Biochemist: The target is an exonuclease: MSKENYKFRCRASALGKIMGVRGLGKTGQGYVEEWLKEQIYGVRKEFTSKYTDKGNTNEDIAIDMAAASINEPMLLKNDEWFENDYIHGTPDVVLPKMIIDVKCSWDAFSFPLFEKDLPNKDYYWQLQAYMWLTGKSKGKVVYCLTETDHDNPQYKGVPNEKKVKVFDVAYDESAIEKIKERVNECNEYLKQLTNGN

The starting nanobody, numbered sequentially along its chain, is: EVQLVESGGGLVQPGRSLTLSCAASGFTIEGHLMGWYRQAPGKQRELVAAITLDITYYADSVKGRFTISRDNAKNSIYLQMNSLRPEDTALYYCAALSRKERVIYWGQGTQVTVSS

A model of the two together, with the target as the first chain:
Amino acid sequence: MSKENYKFRCRASALGKIMGVRGLGKTGQGYVEEWLKEQIYGVRKEFTSKYTDKGNTNEDIAIDMAAASINEPMLLKNDEWFENDYIHGTPDVVLPKMIIDVKCSWDAFSFPLFEKDLPNKDYYWQLQAYMWLTGKSKGKVVYCLTETDHDNPQYKGVPNEKKVKVFDVAYDESAIEKIKERVNECNEYLKQLTNGN
Amino acid sequence: EVQLVESGGGLVQPGRSLTLSCAASGFTIEGHLMGWYRQAPGKQRELVAAITLDITYYADSVKGRFTISRDNAKNSIYLQMNSLRPEDTALYYCAALSRKERVIYWGQGTQVTVSS
């Protein structure tokens, strides 16, 4: 493990932590510090849950719902890892002409049924990152309202069009330049952290 | 060994009905995405209908006329085809998506011919 040549690259799913409107901020600095601790101590922050059976089942169901909403219900989930000098990630679905990122809503009140535009800016950054990594010019964020207890379903009689909401996002080169600038800021902060040691 | 076996195809007159069946073996269909595809001569294979847990999907060309269903006890899916038209003439395939193996399994197909 080399301490002298740390270079931060942001996980696409975590871009929201560093892309704050007013700059890096406490949240972004905290994320860089967390990343540096992983490098220094040789640990990795794992999100594998011993009992996340609900999470795995919901993800597969959500992928099925999202794939059906674009008339491609037999789509396989992507497991290919993508990277460049600034970011990395694993998009949920990679198609020849677009990428799709799938989000499970926890309940009916978090489901964006009436939103006209993508309500979460963090997902906008994530999707821009995925399009950049894959070379795709089109993307979709698809919200799916899934069951929280599959043995006691709450939404069984609800039409599919009220359980799936699609937001189209086009590749925005100016967003990519902002991501590059912010990752550079993260690396400047990283230099400050390592110079103080 | 995964196998999908379609049956129920045939020659029918326009406006009539057919029921297709697909019996699966080598896996349990419950919890899997199952579907029907069709391929007319000289055309690409197209999705007709799909089903998983509570989610059903239909191609626009068959909505209101076709119904997909599942019987977990018989490990089978069905396609009820009503108000058949000559353009429904095709070889119909059963398909099963295995997310664990990252593959789609296909049946051999059953021919449906709609003509006077």
């Amino acid at each position: 493990m080399s301490k002298e040549n740390y270079k931060f690259r942001c996980r696409a799913s975590a871009l929201g932590k560093i892309m704050g409107v007013r700059g890096l901020g406490k949240t972004g600095q905290g994320y860089v510090e967390e990343w540096l601790k992983e490098q220094i101590y040789g640990v990795r922050k794992e999100f594998t849950s011993k009992y996340t059976d609900k999470g795995n089942t919901n993800e597969d169901i959500a992928i099925d719902m999202a794939a059906a909403s674009i008339n491609e219900p037999m789509l396989l989930k992507n497991d290919e890892w993508f990277e460049n000098d600034y970011i990395h990630g694993t998009p949920d679905v990679v198609l020849p002409k677009m990428i799709i990122d799938v989000k499970c809503s926890w309940d009916a009140f978090s489901f964006p049924l009436f939103e006209k535009d993508l309500p979460n800016k963090d997902y906008y950054w994530q999707l821009q990152a995925y399009m950049w990594l894959t070379g795709k010019s089109k993307g979709k964020v698809v919200y799916c309202l899934t069951e929280t207890d599959h043995d006691n379903p709450q939404y069984k009689g609800v039409p599919n069009e009220k359980k799936v909401k699609v937001f189209d996002v086009a590749y925005d080169e100016s967003a990519i330049e902002k991501i590059k600038e912010r990752v550079n800021e993260c690396n400047e902060y990283l230099k400050q952290l390592t110079n103080g040691n | 060994e995964v196998q999908l076996v379609e049956s129920g195809g045939g020659l029918v007159q326009p406006g009539r009905s057919l029921t297709l069946s697909c019996a699966a073996s080598g896996f349990t269909i419950e919890g899997h995405l199952m579907g029907w595809y069709r391929q007319a001569p000289g055309k690409q294979r197209e999705l007709v209908a799909a089903i998983t847990l509570d989610i059903t999907y239909y191609a626009d060309s068959v909505k209101g006329r076709f119904t997909i269903s599942r019987d977990n006890a018989k490990n089978s899916i069905y396609l009820q085809m009503n108000s058949l038209r000559p353009e429904d003439t095709a070889l119909y395939y059963c398909a099963a998506l295995s997310r664990k193996e990252r593959v789609i399994y296909w049946g051999q197909g059953t021919q449906v011919t709609v003509s006077s």

All structures and binding outcomes here come from computation rather than measurement.

What happens with the binder changes R to V at position 99 and R to Y at position 102?

Structural biologist: Predicted binding is weaker. In CDR3, R99 forms a salt bridge with target D64 and hydrogen-bonds to the target's L75 backbone, while R102 does likewise with target D79 and the K77 backbone. Neither replacement is charged, but the candidate cannot be placed reliably, and the blame cannot be divided.

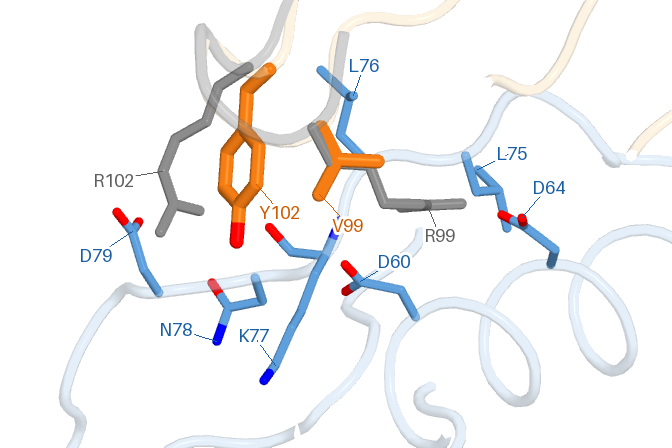
Changes at 99 (R to V) and 102 (R to Y), overlaid on the earlier pose, with old side chains gray, new ones orange and target residues, including D64 and D79, blue. These views use one predicted model apiece and draw its polar contacts as dashes; the text counts only contacts that most of the models share.

Biochemist: What about V to R at position 103?

Structural biologist: That is predicted to be tolerated, with no real difference. Either side chain only grazes target L76, so the start remains the running best.

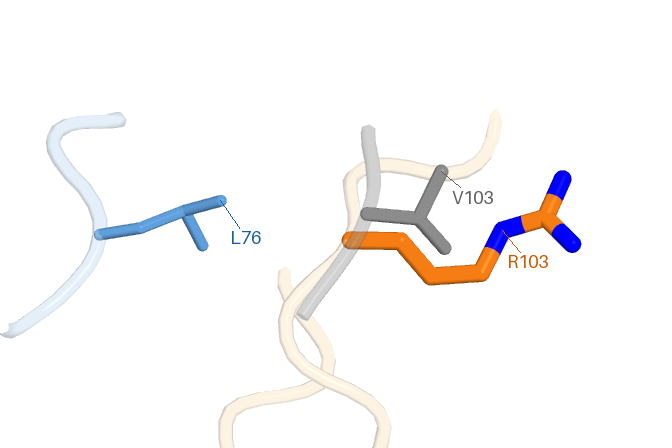
V to R at position 103, with target L76.

Biochemist: And L to Y at position 97?

Structural biologist: The calculation disfavors it. This CDR3 leucine rests against the target's hydrophobic M74 and L76. Tyrosine may be too bulky there, though no dependable pose is available to confirm that.

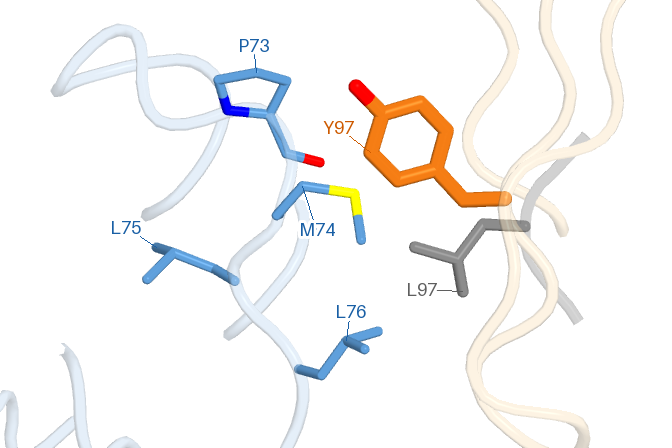
L to Y at position 97, with target M74 and L76.

Biochemist: How does T to S at position 56 fare?

Structural biologist: Computed binding is essentially unchanged, and we keep threonine. Both residues hydrogen-bond to target N160 through their own backbone, which probably makes the methyl group dispensable.

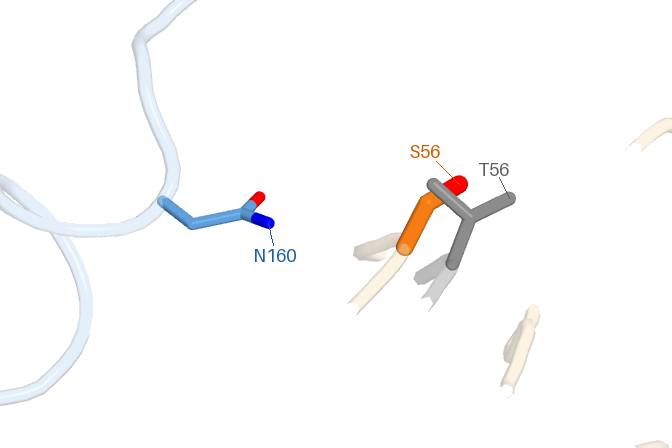
T to S at position 56, with target N160.

Biochemist: What does R to Q at position 99 do?

Structural biologist: It brings a large predicted gain and becomes the running best. Glutamine trades the salt bridge to target D64 for a hydrogen bond, keeps the bond to the target's L75 backbone and adds one to its K77 backbone. An amide both donates and accepts hydrogen bonds, which may suit this site better than arginine's donor-only group. Elsewhere, binder D54 gains contacts with target M65 and the E147 backbone.

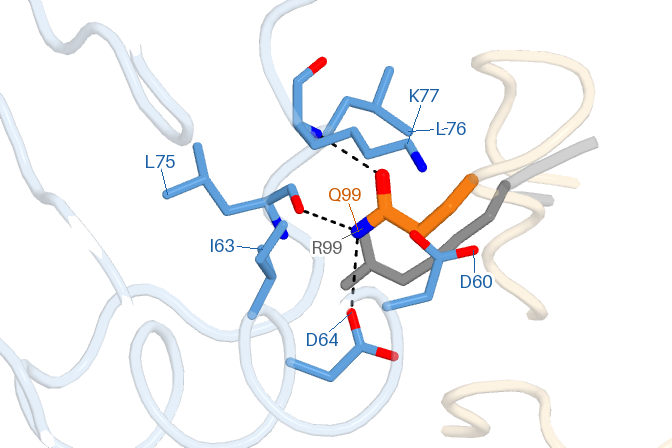
R to Q at position 99, with target D64, L75 and K77.

Biochemist: Suppose we add L to V at position 33 and A to L at position 50?

Structural biologist: Computed binding goes down. The shorter valine loses target P73, while leucine reaches target A68 and M74 from a position that previously made little contact. Binder Q99 also loses its hydrogen bond to target D64. Redistributing bulk may shift the fit, but either change could be responsible.

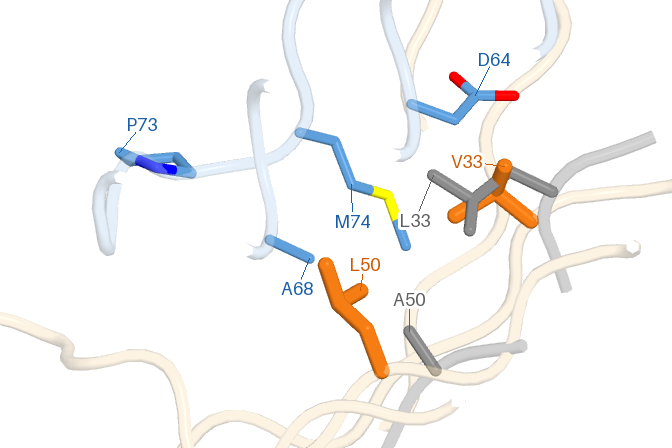
Changes at 33 (L to V) and 50 (A to L), with target A68, P73 and M74.

Biochemist: And Q to K at position 99?

Structural biologist: A predicted loss. Lysine makes a salt bridge with target D64 and bonds to the target's D60 backbone, but gives up the bonds to its L75 and K77 backbone. Pairing charges apparently does not make up for releasing that loop.

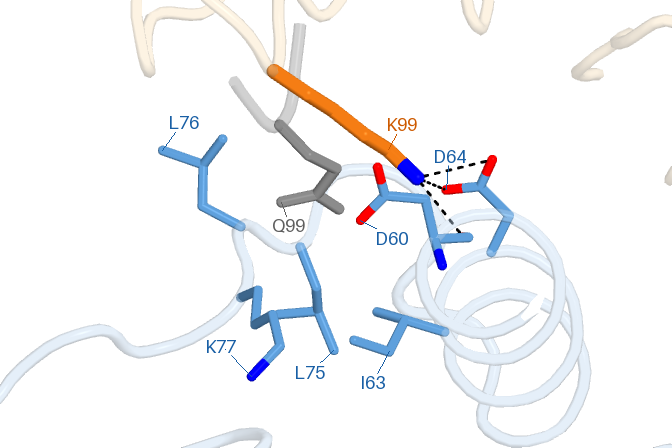
Q to K at position 99, with target D60, D64, L75 and K77.

Biochemist: What about L to N at position 53 with Q to I at position 99?

Structural biologist: Predicted binding is far weaker, and no reliable pose emerges. In the running best, binder L53 lies against target H150, and binder Q99 makes side-chain hydrogen bonds that isoleucine cannot. Losing those is a plausible cause, although this candidate does not separate the changes.

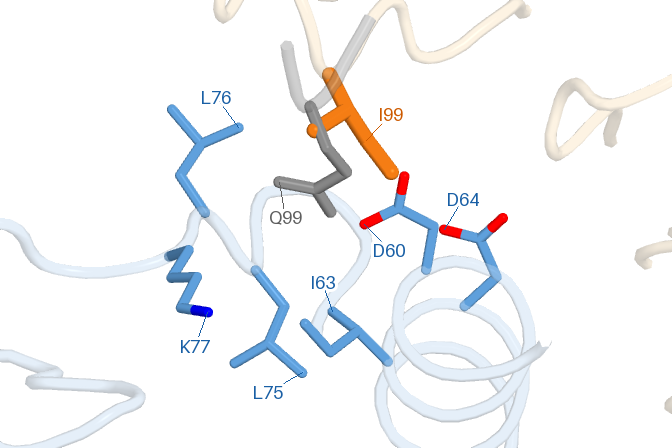
Q to I at position 99, with target D64, L75 and K77.

Biochemist: How about L to M at position 33?

Structural biologist: It is favored by the calculation and joins Q99 in the running best. This CDR1 methionine keeps leucine's contacts with target D64, P73 and M74 and adds A68. Its longer, flexible chain probably fills the space between the target's helix and loop better. Binder H32 also gains target N56, while binder L53 moves from target H150 to M65.

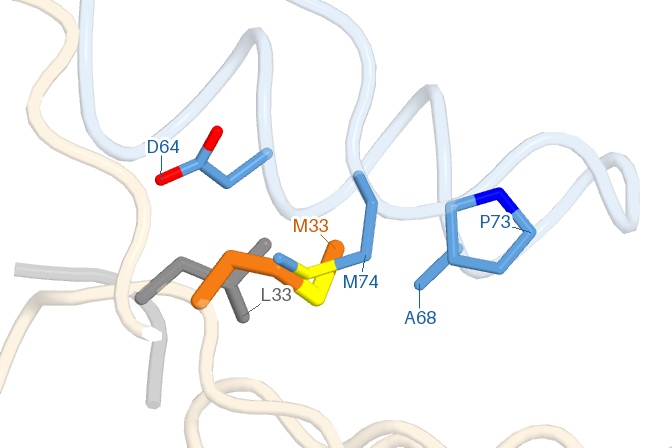
L to M at position 33, with target D64, A68, P73 and M74.

Biochemist: And G to T at position 35?

Structural biologist: That is predicted to be damaging. Glycine only brushes target M74, and threonine makes no consistent target contact. Nearby binder M33 loses target A68 and M74, so the harm may be indirect.

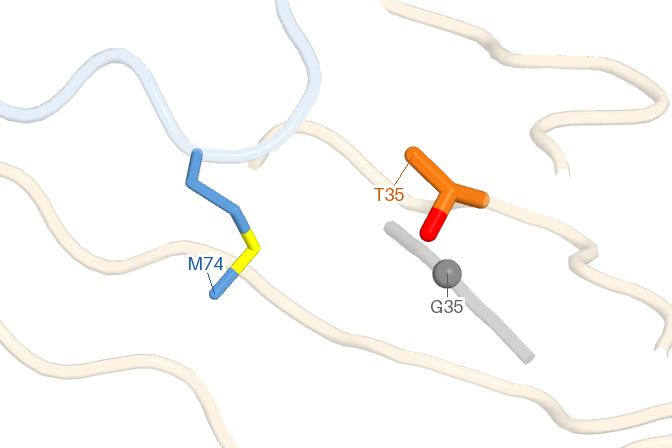
G to T at position 35, with target M74.

Biochemist: What does Q to I at position 99 do alone?

Structural biologist: Computed binding falls steeply, with no trustworthy placement of the binder. Isoleucine's branched hydrocarbon cannot reproduce glutamine's bonds to target D64, L75 and K77. This change could therefore account for the earlier paired loss, leaving the effect of asparagine at binder position 53 unknown.

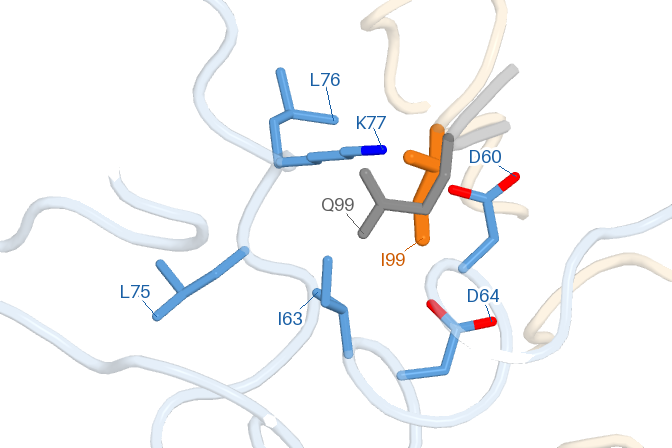
Q to I at position 99, with target D60, D64, L75 and K77.

Biochemist: And Q to Y at position 99?

Structural biologist: The calculation strongly disfavors it. Tyrosine still hydrogen-bonds to target D64 and lies against the target's N56 and D60, but glutamine's contacts with the L75 to K77 stretch disappear. As with lysine, engaging target D64 without that loop seems insufficient.

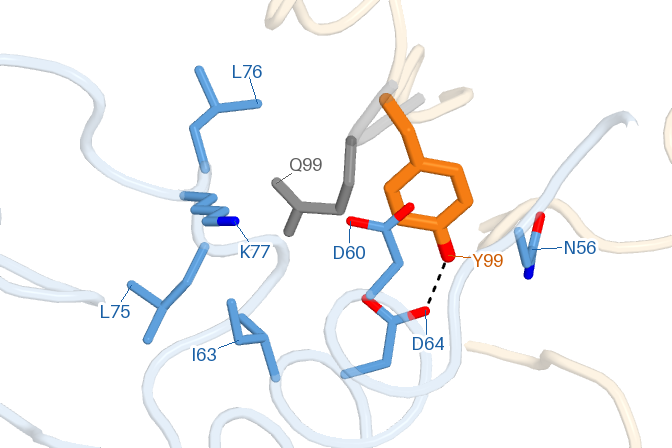
Q to Y at position 99, with target N56, D60, D64 and K77.

Biochemist: What comes of D to N at position 54 with I to E at position 55?

Structural biologist: Predicted binding weakens. Position 54 of CDR2 has little target contact either way. At 55, glutamate gains a hydrogen bond to target N160 but loses isoleucine's contact with target M65, and binder M33 slips off target A68. A charge may be unwelcome beside this hydrophobic patch, though neither change is tested alone.

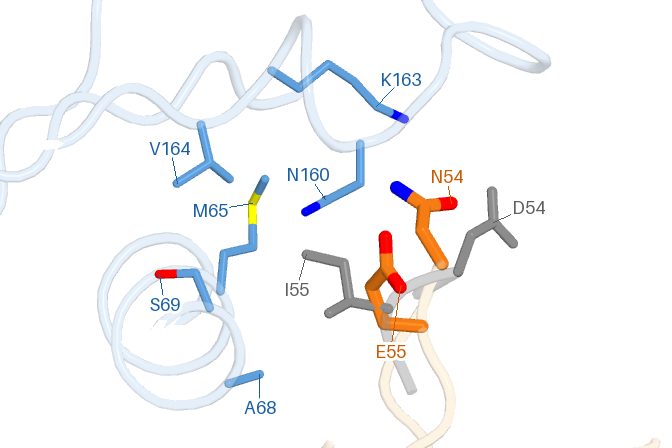
Changes at 54 (D to N) and 55 (I to E), with target M65, N160 and K163.

Biochemist: What about G to Y at position 31 with T to I at position 52?

Structural biologist: Together they are predicted to be advantageous, and both enter the running best. Tyrosine exchanges glycine's backbone hydrogen bond to target N56 for packing against target I61 and H150. Isoleucine keeps threonine's contact with target D64 and adds M65. Covering more nonpolar surface is a likely explanation, but neither change can be credited separately.

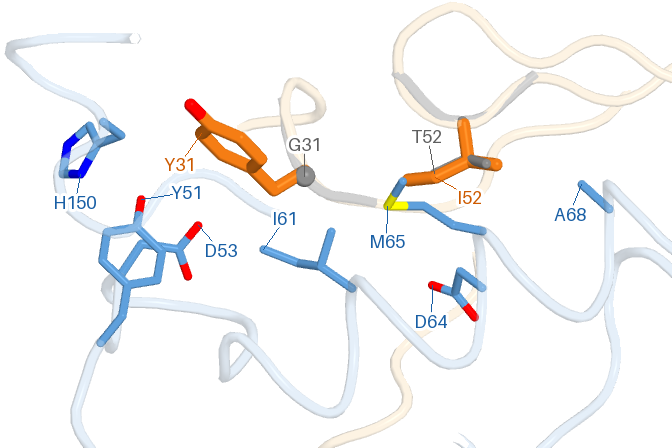
Changes at 31 (G to Y) and 52 (T to I), with target I61, D64, M65 and H150.

Biochemist: And Y to I at position 31 with R to M at position 102?

Structural biologist: Computed binding stays about level, so the running best stands. Isoleucine meets target I61 and H150 just as tyrosine does. Methionine stays against target K77 and D79, shedding both arginine's hydrogen bond to the K77 backbone and its positive charge near that lysine. Those effects may cancel.

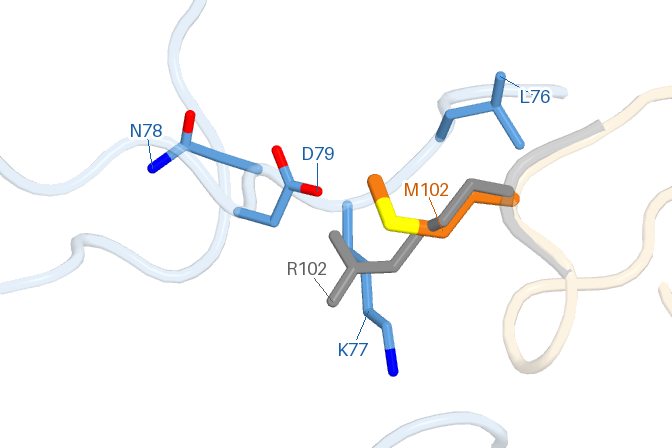
R to M at position 102, with target K77 and D79.

Biochemist: Which candidate is best overall?

Structural biologist: The one carrying Y31, M33, I52 and Q99, with predicted binding far stronger than the start's and a confidently modelled interface: EVQLVESGGGLVQPGRSLTLSCAASGFTIEYHMMGWYRQAPGKQRELVAAIILDITYYADSVKGRFTISRDNAKNSIYLQMNSLRPEDTALYYCAALSQKERVIYWGQGTQVTVSS

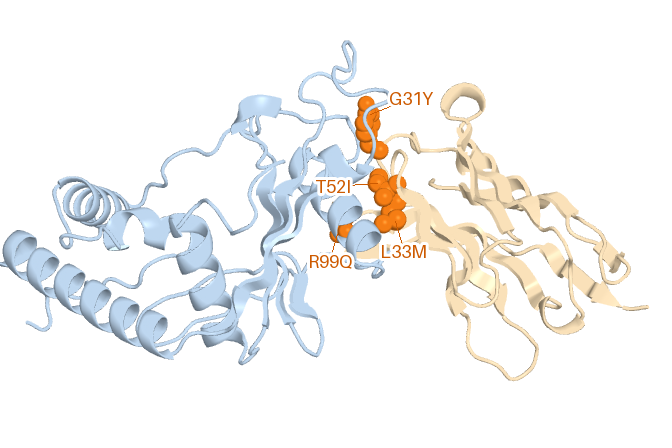
The final complex, with the target pale blue, the binder pale orange and side chains that differ from the start as orange spheres.

Biochemist: So what does this target want from a binder?

Structural biologist: Above all, the predictions favor glutamine at binder position 99, linking the target's helix at D64 to its loop backbone at L75 and K77.

Around that, they favor well-fitted hydrophobic side chains: methionine at 33 against target A68, P73 and M74, leucine at 97 against target M74 and L76 and, judging from paired changes, isoleucines at 52 and 55 against target M65. Tyrosine or isoleucine at 31 can cover target I61 and H150. Binder positions 56, 102 and 103 look more permissive.

They disfavor positively charged, branched hydrophobic or aromatic replacements for glutamine at 99, tyrosine at 97 and threonine in place of glycine at 35. The pairings of valine at 33 with leucine at 50, and asparagine at 54 with glutamate at 55, are also predicted to be worth avoiding.